The target was nucleoside 2-deoxyribosyltransferase.

Target sequence: MAIIYIAGPMTGLKDFNRDSFYLAELALKEQGHEVRNPACLPTDWTRYEDYVEVSLVMLGQCEAAVFLPGSDKSKGAQIEKDLAERSGIPDHSQLLADVWDALNVAYIANKGVA

Starting nanobody, numbered sequentially along the chain: QVQLVESGGGLVQPGGRLRLSCAASGFTFDDYEIQWYRQSPGTERELVAAIDDDDDEADYGDSVKGRFTISRDNAKTTVYLEMNSLKPEDTATYYCSAAQYMIEYWGRGTQVTVSS

Predicted complex (target, then binder):
Amino acid sequence: MAIIYIAGPMTGLKDFNRDSFYLAELALKEQGHEVRNPACLPTDWTRYEDYVEVSLVMLGQCEAAVFLPGSDKSKGAQIEKDLAERSGIPDHSQLLADVWDALNVAYIANKGVA
Amino acid sequence: QVQLVESGGGLVQPGGRLRLSCAASGFTFDDYEIQWYRQSPGTERELVAAIDDDDDEADYGDSVKGRFTISRDNAKTTVYLEMNSLKPEDTATYYCSAAQYMIEYWGRGTQVTVSS
């Protein structure tokens, strides 16, 4: 049992790619983990800095992080990955192995559609 | 007040060209990724082109690669879509959007009709 941060691409994706974040959340909870999931934040905030500040607090509460498909091309996810590495928070994305194909399908579907 | 205003749509013959503009105001334009989407009745909106906020890197939907070019002018807070070799399948309402993380703004759209 760990507290796990979910990171991934959101900018410019259909519904901010939230279906991918929630699928990952369900998979991690089924394994007995607790999550910090930024996709749960309200979508009506207008200041980017507010989202960043809350997400950084969430990451700081976590013992590990997972990175969704497309994270390598996401500026926000890369910032969080760099911070996690500097903070000793390991990348445990292998925990998503059982749902990885579904996550890729969702990412591709969300990237080409508004 | 945030605004995205598309213009430059119209009726054009197959093989023609159009240039769409998206004029933005009310937010820090330079920090946003700008996207063009299009939608025909009964379909989902599909990504046409996107341009990054940092290095002006562009992405294109498969159906428009090689025919459309996206560009941005941060001094004028405007994004352009140059559309060449237009096909009847390009007929749609074209929407401009601006995104940063979970913040997203949309324009009202401009109609492009490609008809013989």

Every effect reported here, like every structure, was computed rather than measured.

## Mutant 1: E104->M

With E104->M, predicted binding to the target held steady. The glutamate, in the binder's CDR3, had rested against target F16, and methionine did the same. A hydrophobic side chain beside that aromatic ring brought no evident benefit, so the starting sequence remained the working design.

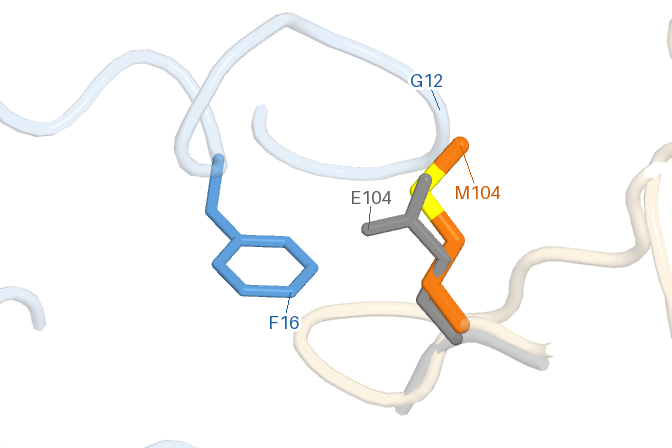
E104->M near target G12 and F16, with the old side chain in gray, the new one in orange and target residues in blue. Dashes in these pictures mark polar contacts in a single prediction; the description keeps to bonds found in a majority of the models.

## Mutant 2: I103->L

Carrying I103->L, the binder was predicted to bind far worse than the working design. In CDR3, I103 had nestled against target T46, R47, Y48 and Y51, whereas the leucine mutant could not be placed reliably. The two side chains are equal in size, which suggests that isoleucine's branching close to the backbone mattered here.

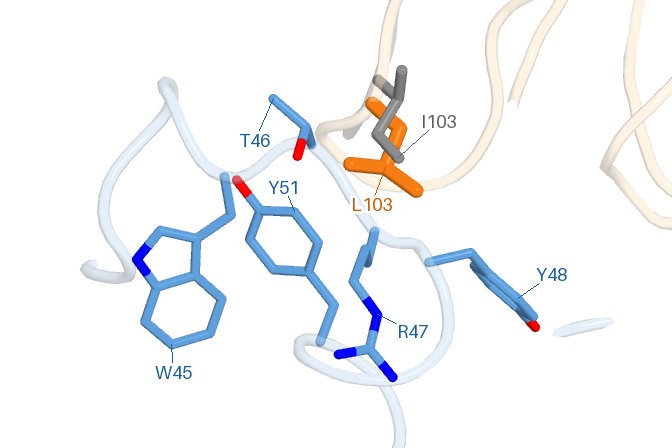
I103->L beside target W45, T46, R47, Y48 and Y51.

## Mutant 3: Q100->M + Y101->I

The binder bearing Q100->M + Y101->I greatly underperformed the working design in the prediction. In CDR3, Q100 had leaned on target Y48. Binder Y101 had contacted target M10, Y48 and Y51, with a hydrogen bond to S55 and another from its backbone to T11. The mutant had no trustworthy pose, and neither change could be blamed individually.

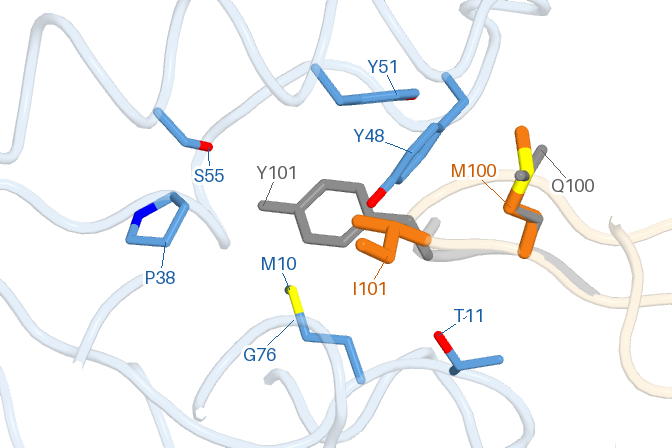
Q100->M + Y101->I laid onto the earlier design's pose, near target M10, T11, Y48, Y51 and S55.

## Mutant 4: E104->Q

The E104->Q mutant's predicted affinity increased, and it became the working design. Glutamine lay against target F16 just as glutamate had, so the contacts did not explain the gain. Since methionine had also removed the charge without helping, the position may prefer a side chain that is neutral yet still polar.

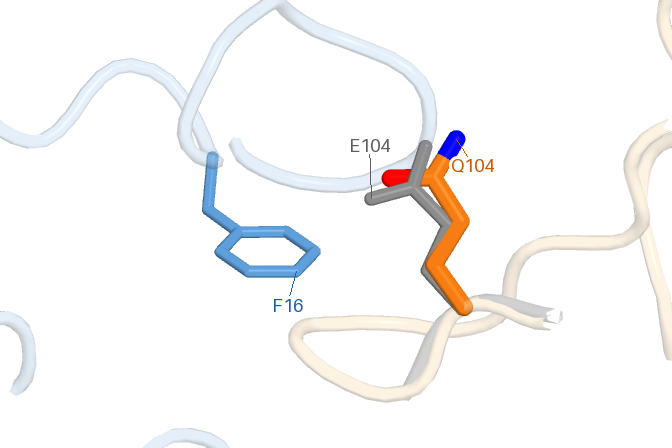
E104->Q next to target F16.

## Mutant 5: Q35->Y + I103->F

For Q35->Y + I103->F, the computed verdict was much weaker binding. Binder Q35, in CDR1, had hydrogen-bonded to the backbone of target G12, while binder I103 had sat against the target's T46 to Y48 stretch and Y51. Aromatic rings may have crowded either site, but no dependable pose emerged to show it.

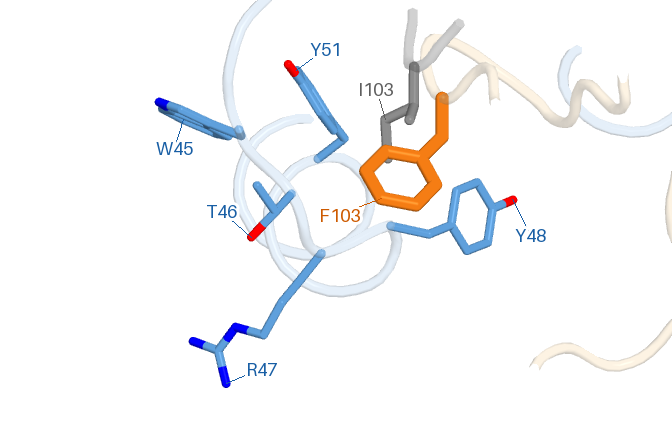
The I103->F change among target W45, T46, R47, Y48 and Y51.

## Mutant 6: D54->Q

When D54->Q was tried, modelled binding stayed about level. In the working design this CDR2 aspartate only grazed target K75, so there was probably little charge pairing to lose. Glutamine settled against that lysine, while binder Y37, in the framework, lost its hydrogen bond to target G12. The change was not kept.

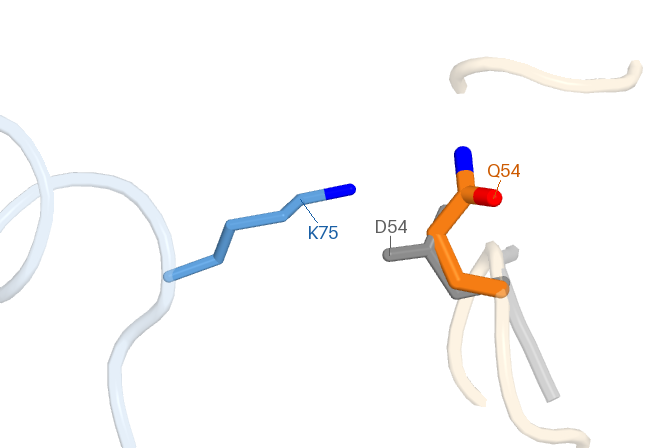
D54->Q beside target K75.

## Mutant 7: E33->M + D55->G

Carrying E33->M + D55->G, the binder was greatly improved in predicted binding, and both changes entered the working design. In CDR1, E33 had hardly reached target T11, whereas methionine packed against it, plausibly suiting threonine's methyl group better than a carboxylate did. Position 55, in CDR2, made no lasting target contact before or after.

Nearby, binder D31 and Y32 gained contacts with target Y48, including a hydrogen bond from D31. Methionine was the change that touched the target, but glycine could have helped indirectly by relaxing its loop, so the credit belonged to the pair.

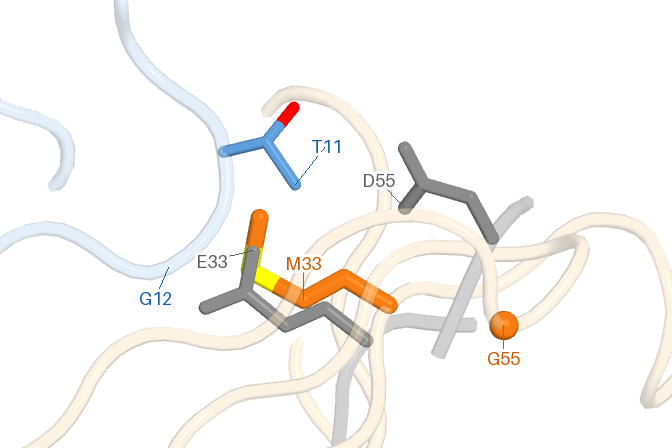
E33->M + D55->G, shown with target T11 and G12.

## Mutant 8: Q100->N + Y101->I

The binder bearing Q100->N + Y101->I was predicted to perform like the working design and was not adopted. N100 still met target Y48. I101 preserved the backbone hydrogen bond to target T11 and the packing with Y48 and Y51, though not V52. Tyrosine was therefore dispensable in this setting, and the failure of mutant 3 may have reflected its M100 or the earlier background.

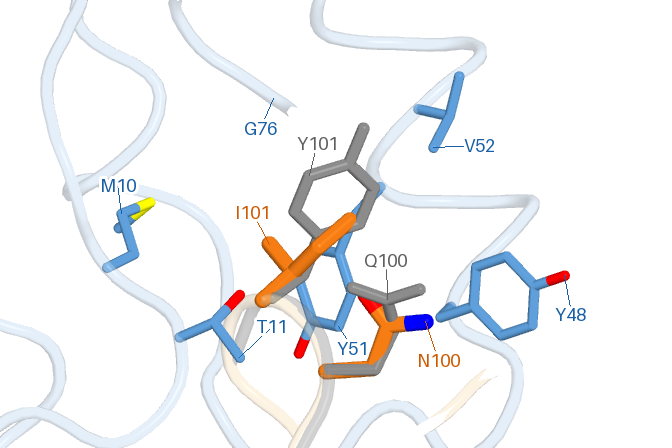
Q100->N + Y101->I near target T11, Y48, Y51 and V52.

## Mutant 9: Q35->H + D52->R

The Q35->H + D52->R mutant's computed affinity decreased sharply. Histidine scarcely touched target G12 and lacked glutamine's hydrogen bond. In CDR2, D52 had formed a salt bridge with target K75, while arginine bonded to the backbone of target K73 instead. Binder D31 and Y32 also left target Y48. Reversing a charge beside a lysine was a plausible cost, though inseparable from the change at 35.

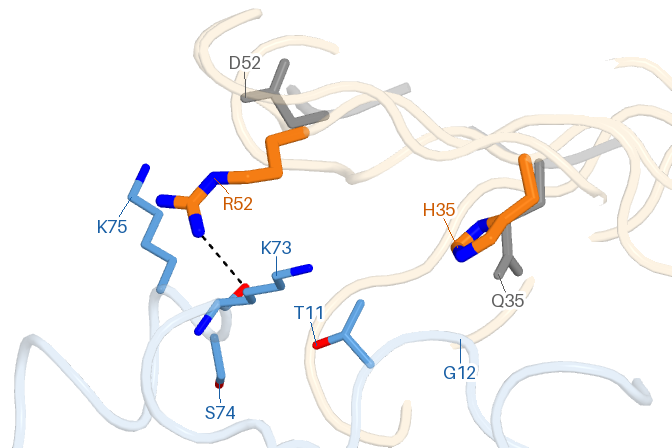
Q35->H + D52->R with target G12, K73 and K75.

## Mutant 10: Q35->R + Q100->H

The predicted verdict on Q35->R + Q100->H was far poorer binding. The two glutamines had engaged target G12 and Y48, respectively, and their replacements could not be positioned with confidence. A long, charged arginine may fit poorly so close to the target backbone, but the histidine could also have contributed.

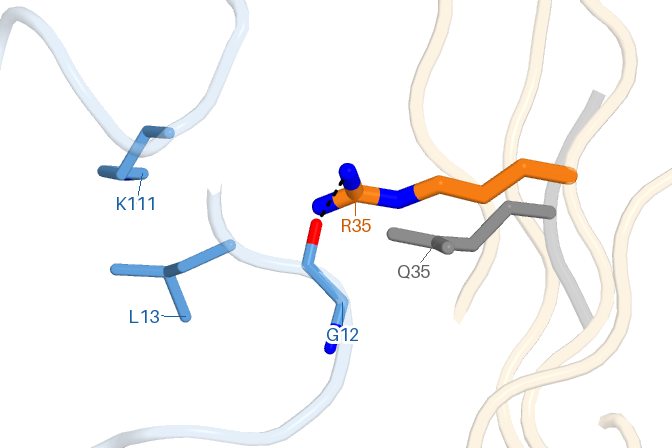
The Q35->R change near target G12, L13 and K111.

## Mutant 11: A99->N

With A99->N, modelled binding dropped steeply. This CDR3 alanine had only brushed target T11 and G12, while asparagine pressed against T11 and hydrogen-bonded to the G12 backbone. Binder M33, D59 and Y105 also gained contacts, but D31 and Y32 lost theirs with target Y48. The larger side chain may have shifted how the binder sat, and extra contacts did not mean a better fit.

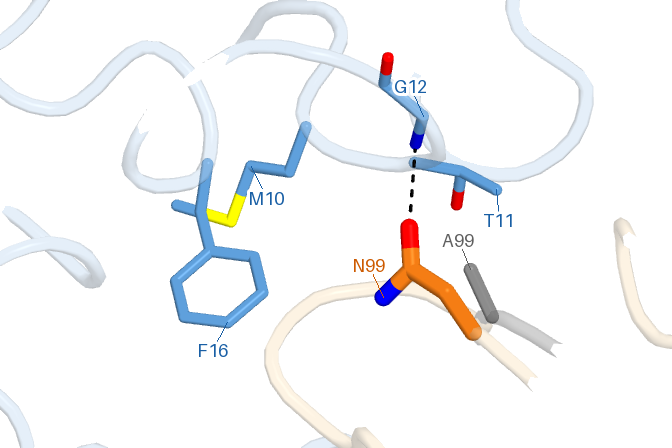
A99->N beside target M10, T11, G12 and F16.

## Mutant 12: Y32->R

Carrying Y32->R, the binder was essentially unchanged in predicted binding, and the working design kept its tyrosine. That CDR1 residue had lain against target Y48, whereas arginine found no stable partner. Binder D31 also let go of Y48, and binder Y37 lost its hydrogen bond to target G12. These contacts thus appeared expendable, so their loss alone was a weak explanation for any large drop.

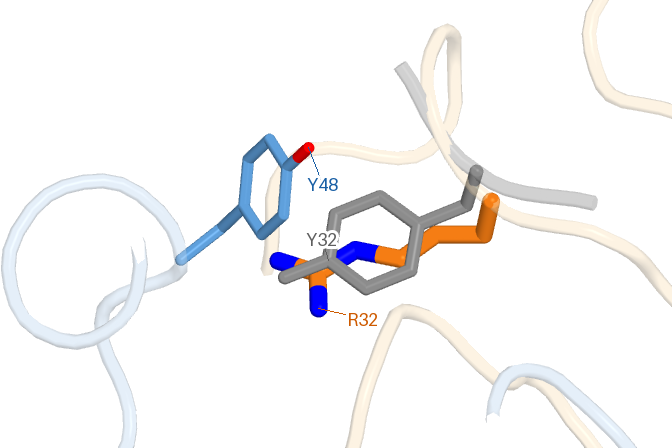
Y32->R shown with target Y48.

## Mutant 13: Q35->K + D59->G

The binder bearing Q35->K + D59->G fell far short of the working design in the prediction. Lysine retained the packing and hydrogen bond at target G12. In CDR2, position 59 traded a glancing contact with target K111 for equally faint ones with V113 and A114. Binder D31 and Y32 lost target Y48. The contacts left the size of the drop unexplained, though added charge or a looser backbone could have played a part.

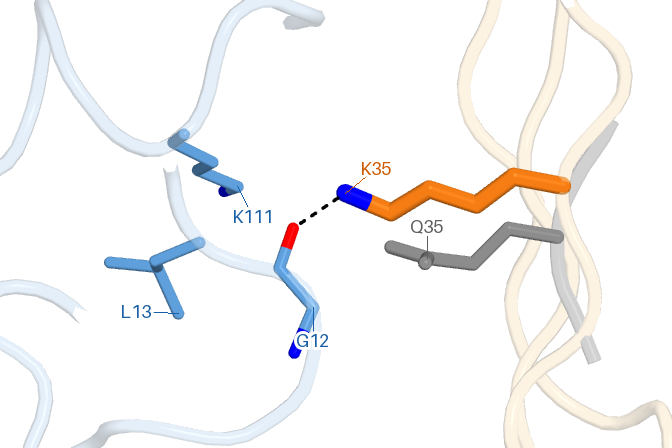
The Q35->K change near target G12, L13 and K111.

## Mutant 14: Q100->Y

The Q100->Y mutant's expected affinity decreased greatly. Tyrosine still contacted target Y48, but binder D31 and Y32 no longer packed there, and binder Y37 lost its hydrogen bond to target G12. Given that asparagine had been tolerated in mutant 8, position 100 seemed to suit a modest amide better than a bulky ring.

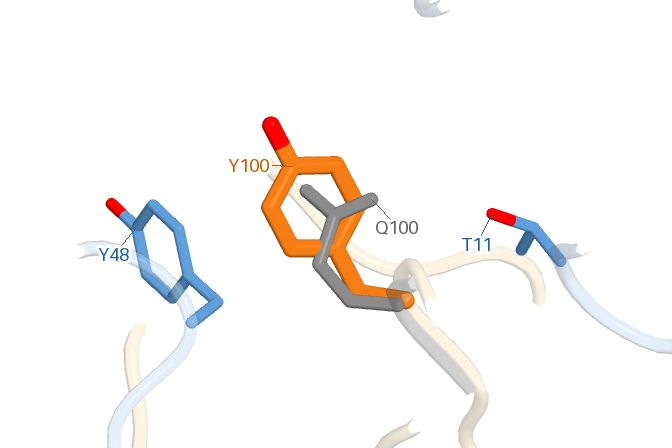
Q100->Y near target T11 and Y48.

## Mutant 15: D59->W + M102->F

For D59->W + M102->F, the modelled verdict was severely worsened binding. In CDR3, M102 had fitted among target M10, F16, R18, L41 and Y51. Phenylalanine lost R18 and additionally reached target A39, P42 and T43. Tryptophan made firmer contact with target K111 than aspartate had, and binder E57 gained a salt bridge to target K73, while binder D31 and Y32 left target Y48. Either rigid ring may have pushed the binder into a less favorable position.

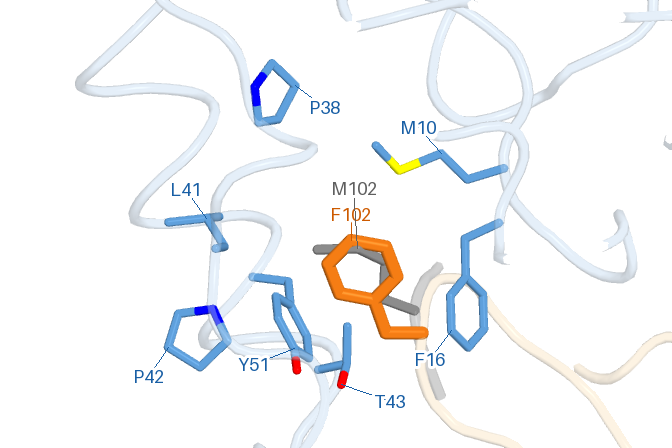
The M102->F change among target M10, F16, L41, P42, T43 and Y51.

## Mutant 16: Y101->S + I103->A

When Y101->S + I103->A was tried, predicted binding fell heavily. Serine kept the backbone hydrogen bond to target T11 and the contact with Y48, but gave up Y51 and V52. Alanine still reached target Y48 and Y51, but not W45, T46 or R47. Binder Y105 gained a hydrogen bond to target T46, and binder D31 and Y32 lost their contacts. Shrinking both side chains probably removed too much hydrophobic packing.

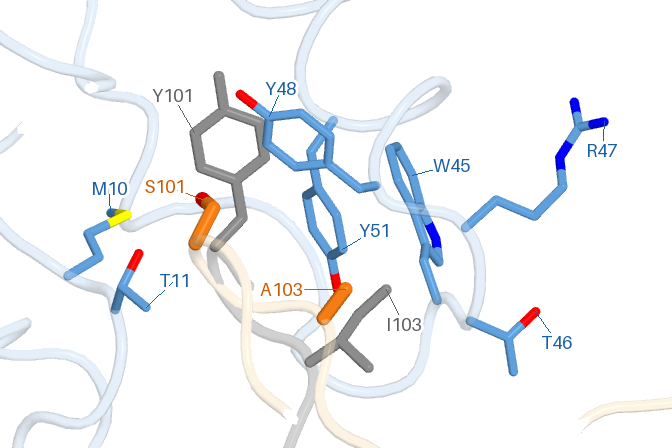
Y101->S + I103->A with target T11, W45, T46, R47, Y48 and Y51.

## Mutant 17: D31->L + Q100->Y

Carrying D31->L + Q100->Y, the binder was strongly impaired in computed binding. Both new side chains touched target Y48, but leucine could not replace aspartate's hydrogen bond to it. Binder Y32, Y37 and I103 also lost interactions, although D53 gained packing against target K75. Q100->Y had been very damaging alone, so the most that could be said of leucine was that it failed to rescue it.

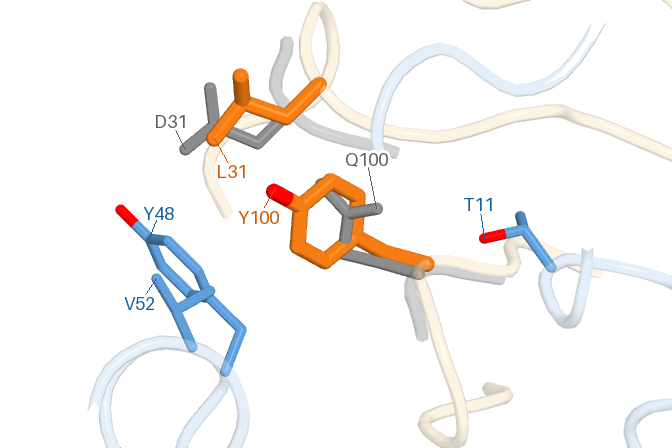
D31->L + Q100->Y near target T11, Y48 and V52.

## Mutant 18: Q104->Y

The binder bearing Q104->Y was predicted to underperform the working design by a wide margin. Tyrosine kept the contact with target F16, pressed against G12 and added hydrogen bonds to the backbone of G12 and L13. Binder D31 and Y32 again parted from target Y48. Glutamate, methionine and glutamine had all been accommodated here, which pointed to the ring's bulk as the likely problem.

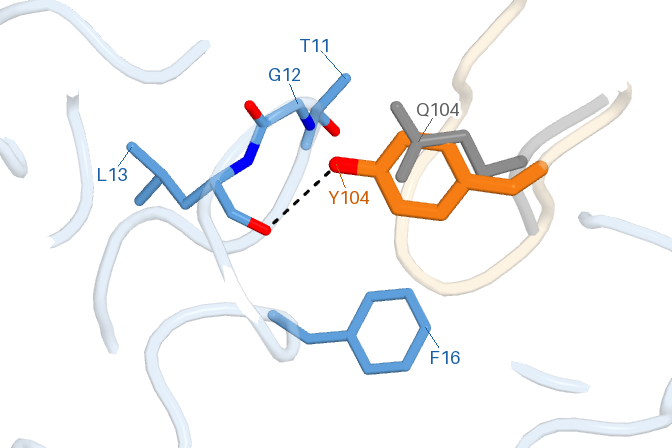
Q104->Y beside target T11, G12, L13 and F16.

## The resulting design

The best design overall was mutant 7, which carried E33->M + D55->G + E104->Q. It was predicted to bind far better than the starting nanobody, with moderate confidence in the modelled interface.

Final sequence: QVQLVESGGGLVQPGGRLRLSCAASGFTFDDYMIQWYRQSPGTERELVAAIDDDGDEADYGDSVKGRFTISRDNAKTTVYLEMNSLKPEDTATYYCSAAQYMIQYWGRGTQVTVSS

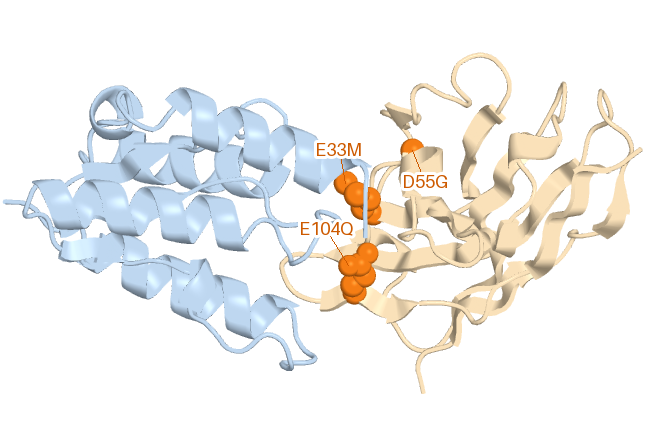
The whole final complex, with the target in pale blue, the binder in pale orange and the side chains that differ from the start as orange spheres.

The predictions favored a hydrophobic CDR3 fitted closely around target Y48 and Y51: a sizeable side chain at binder position 101, flexible methionine at 102 and isoleucine specifically at 103. Neutral amides suited the flanking positions, 100 against target Y48 and 104 against target F16. At target T11 and G12, the preferred binder had a small A99, a hydrogen-bonding Q35 and M33, whose benefit was seen only together with G55. Its CDR2 aspartates paired with target K75, although D54 was replaceable. Binder framework residues Y37, R45, L47 and W106 held the target's C-terminal end and were never varied.

The predictions argued against tyrosine at binder position 100 or 104, asparagine at 99 and leucine at 103. Replacing Q35, reversing the charge at 52, placing rings at 59 and 102, or shrinking 101 and 103 also fared badly, though these were tested only as paired changes. Overall, the predictions rewarded side chains of matching size and shape more than side chains that simply added contacts.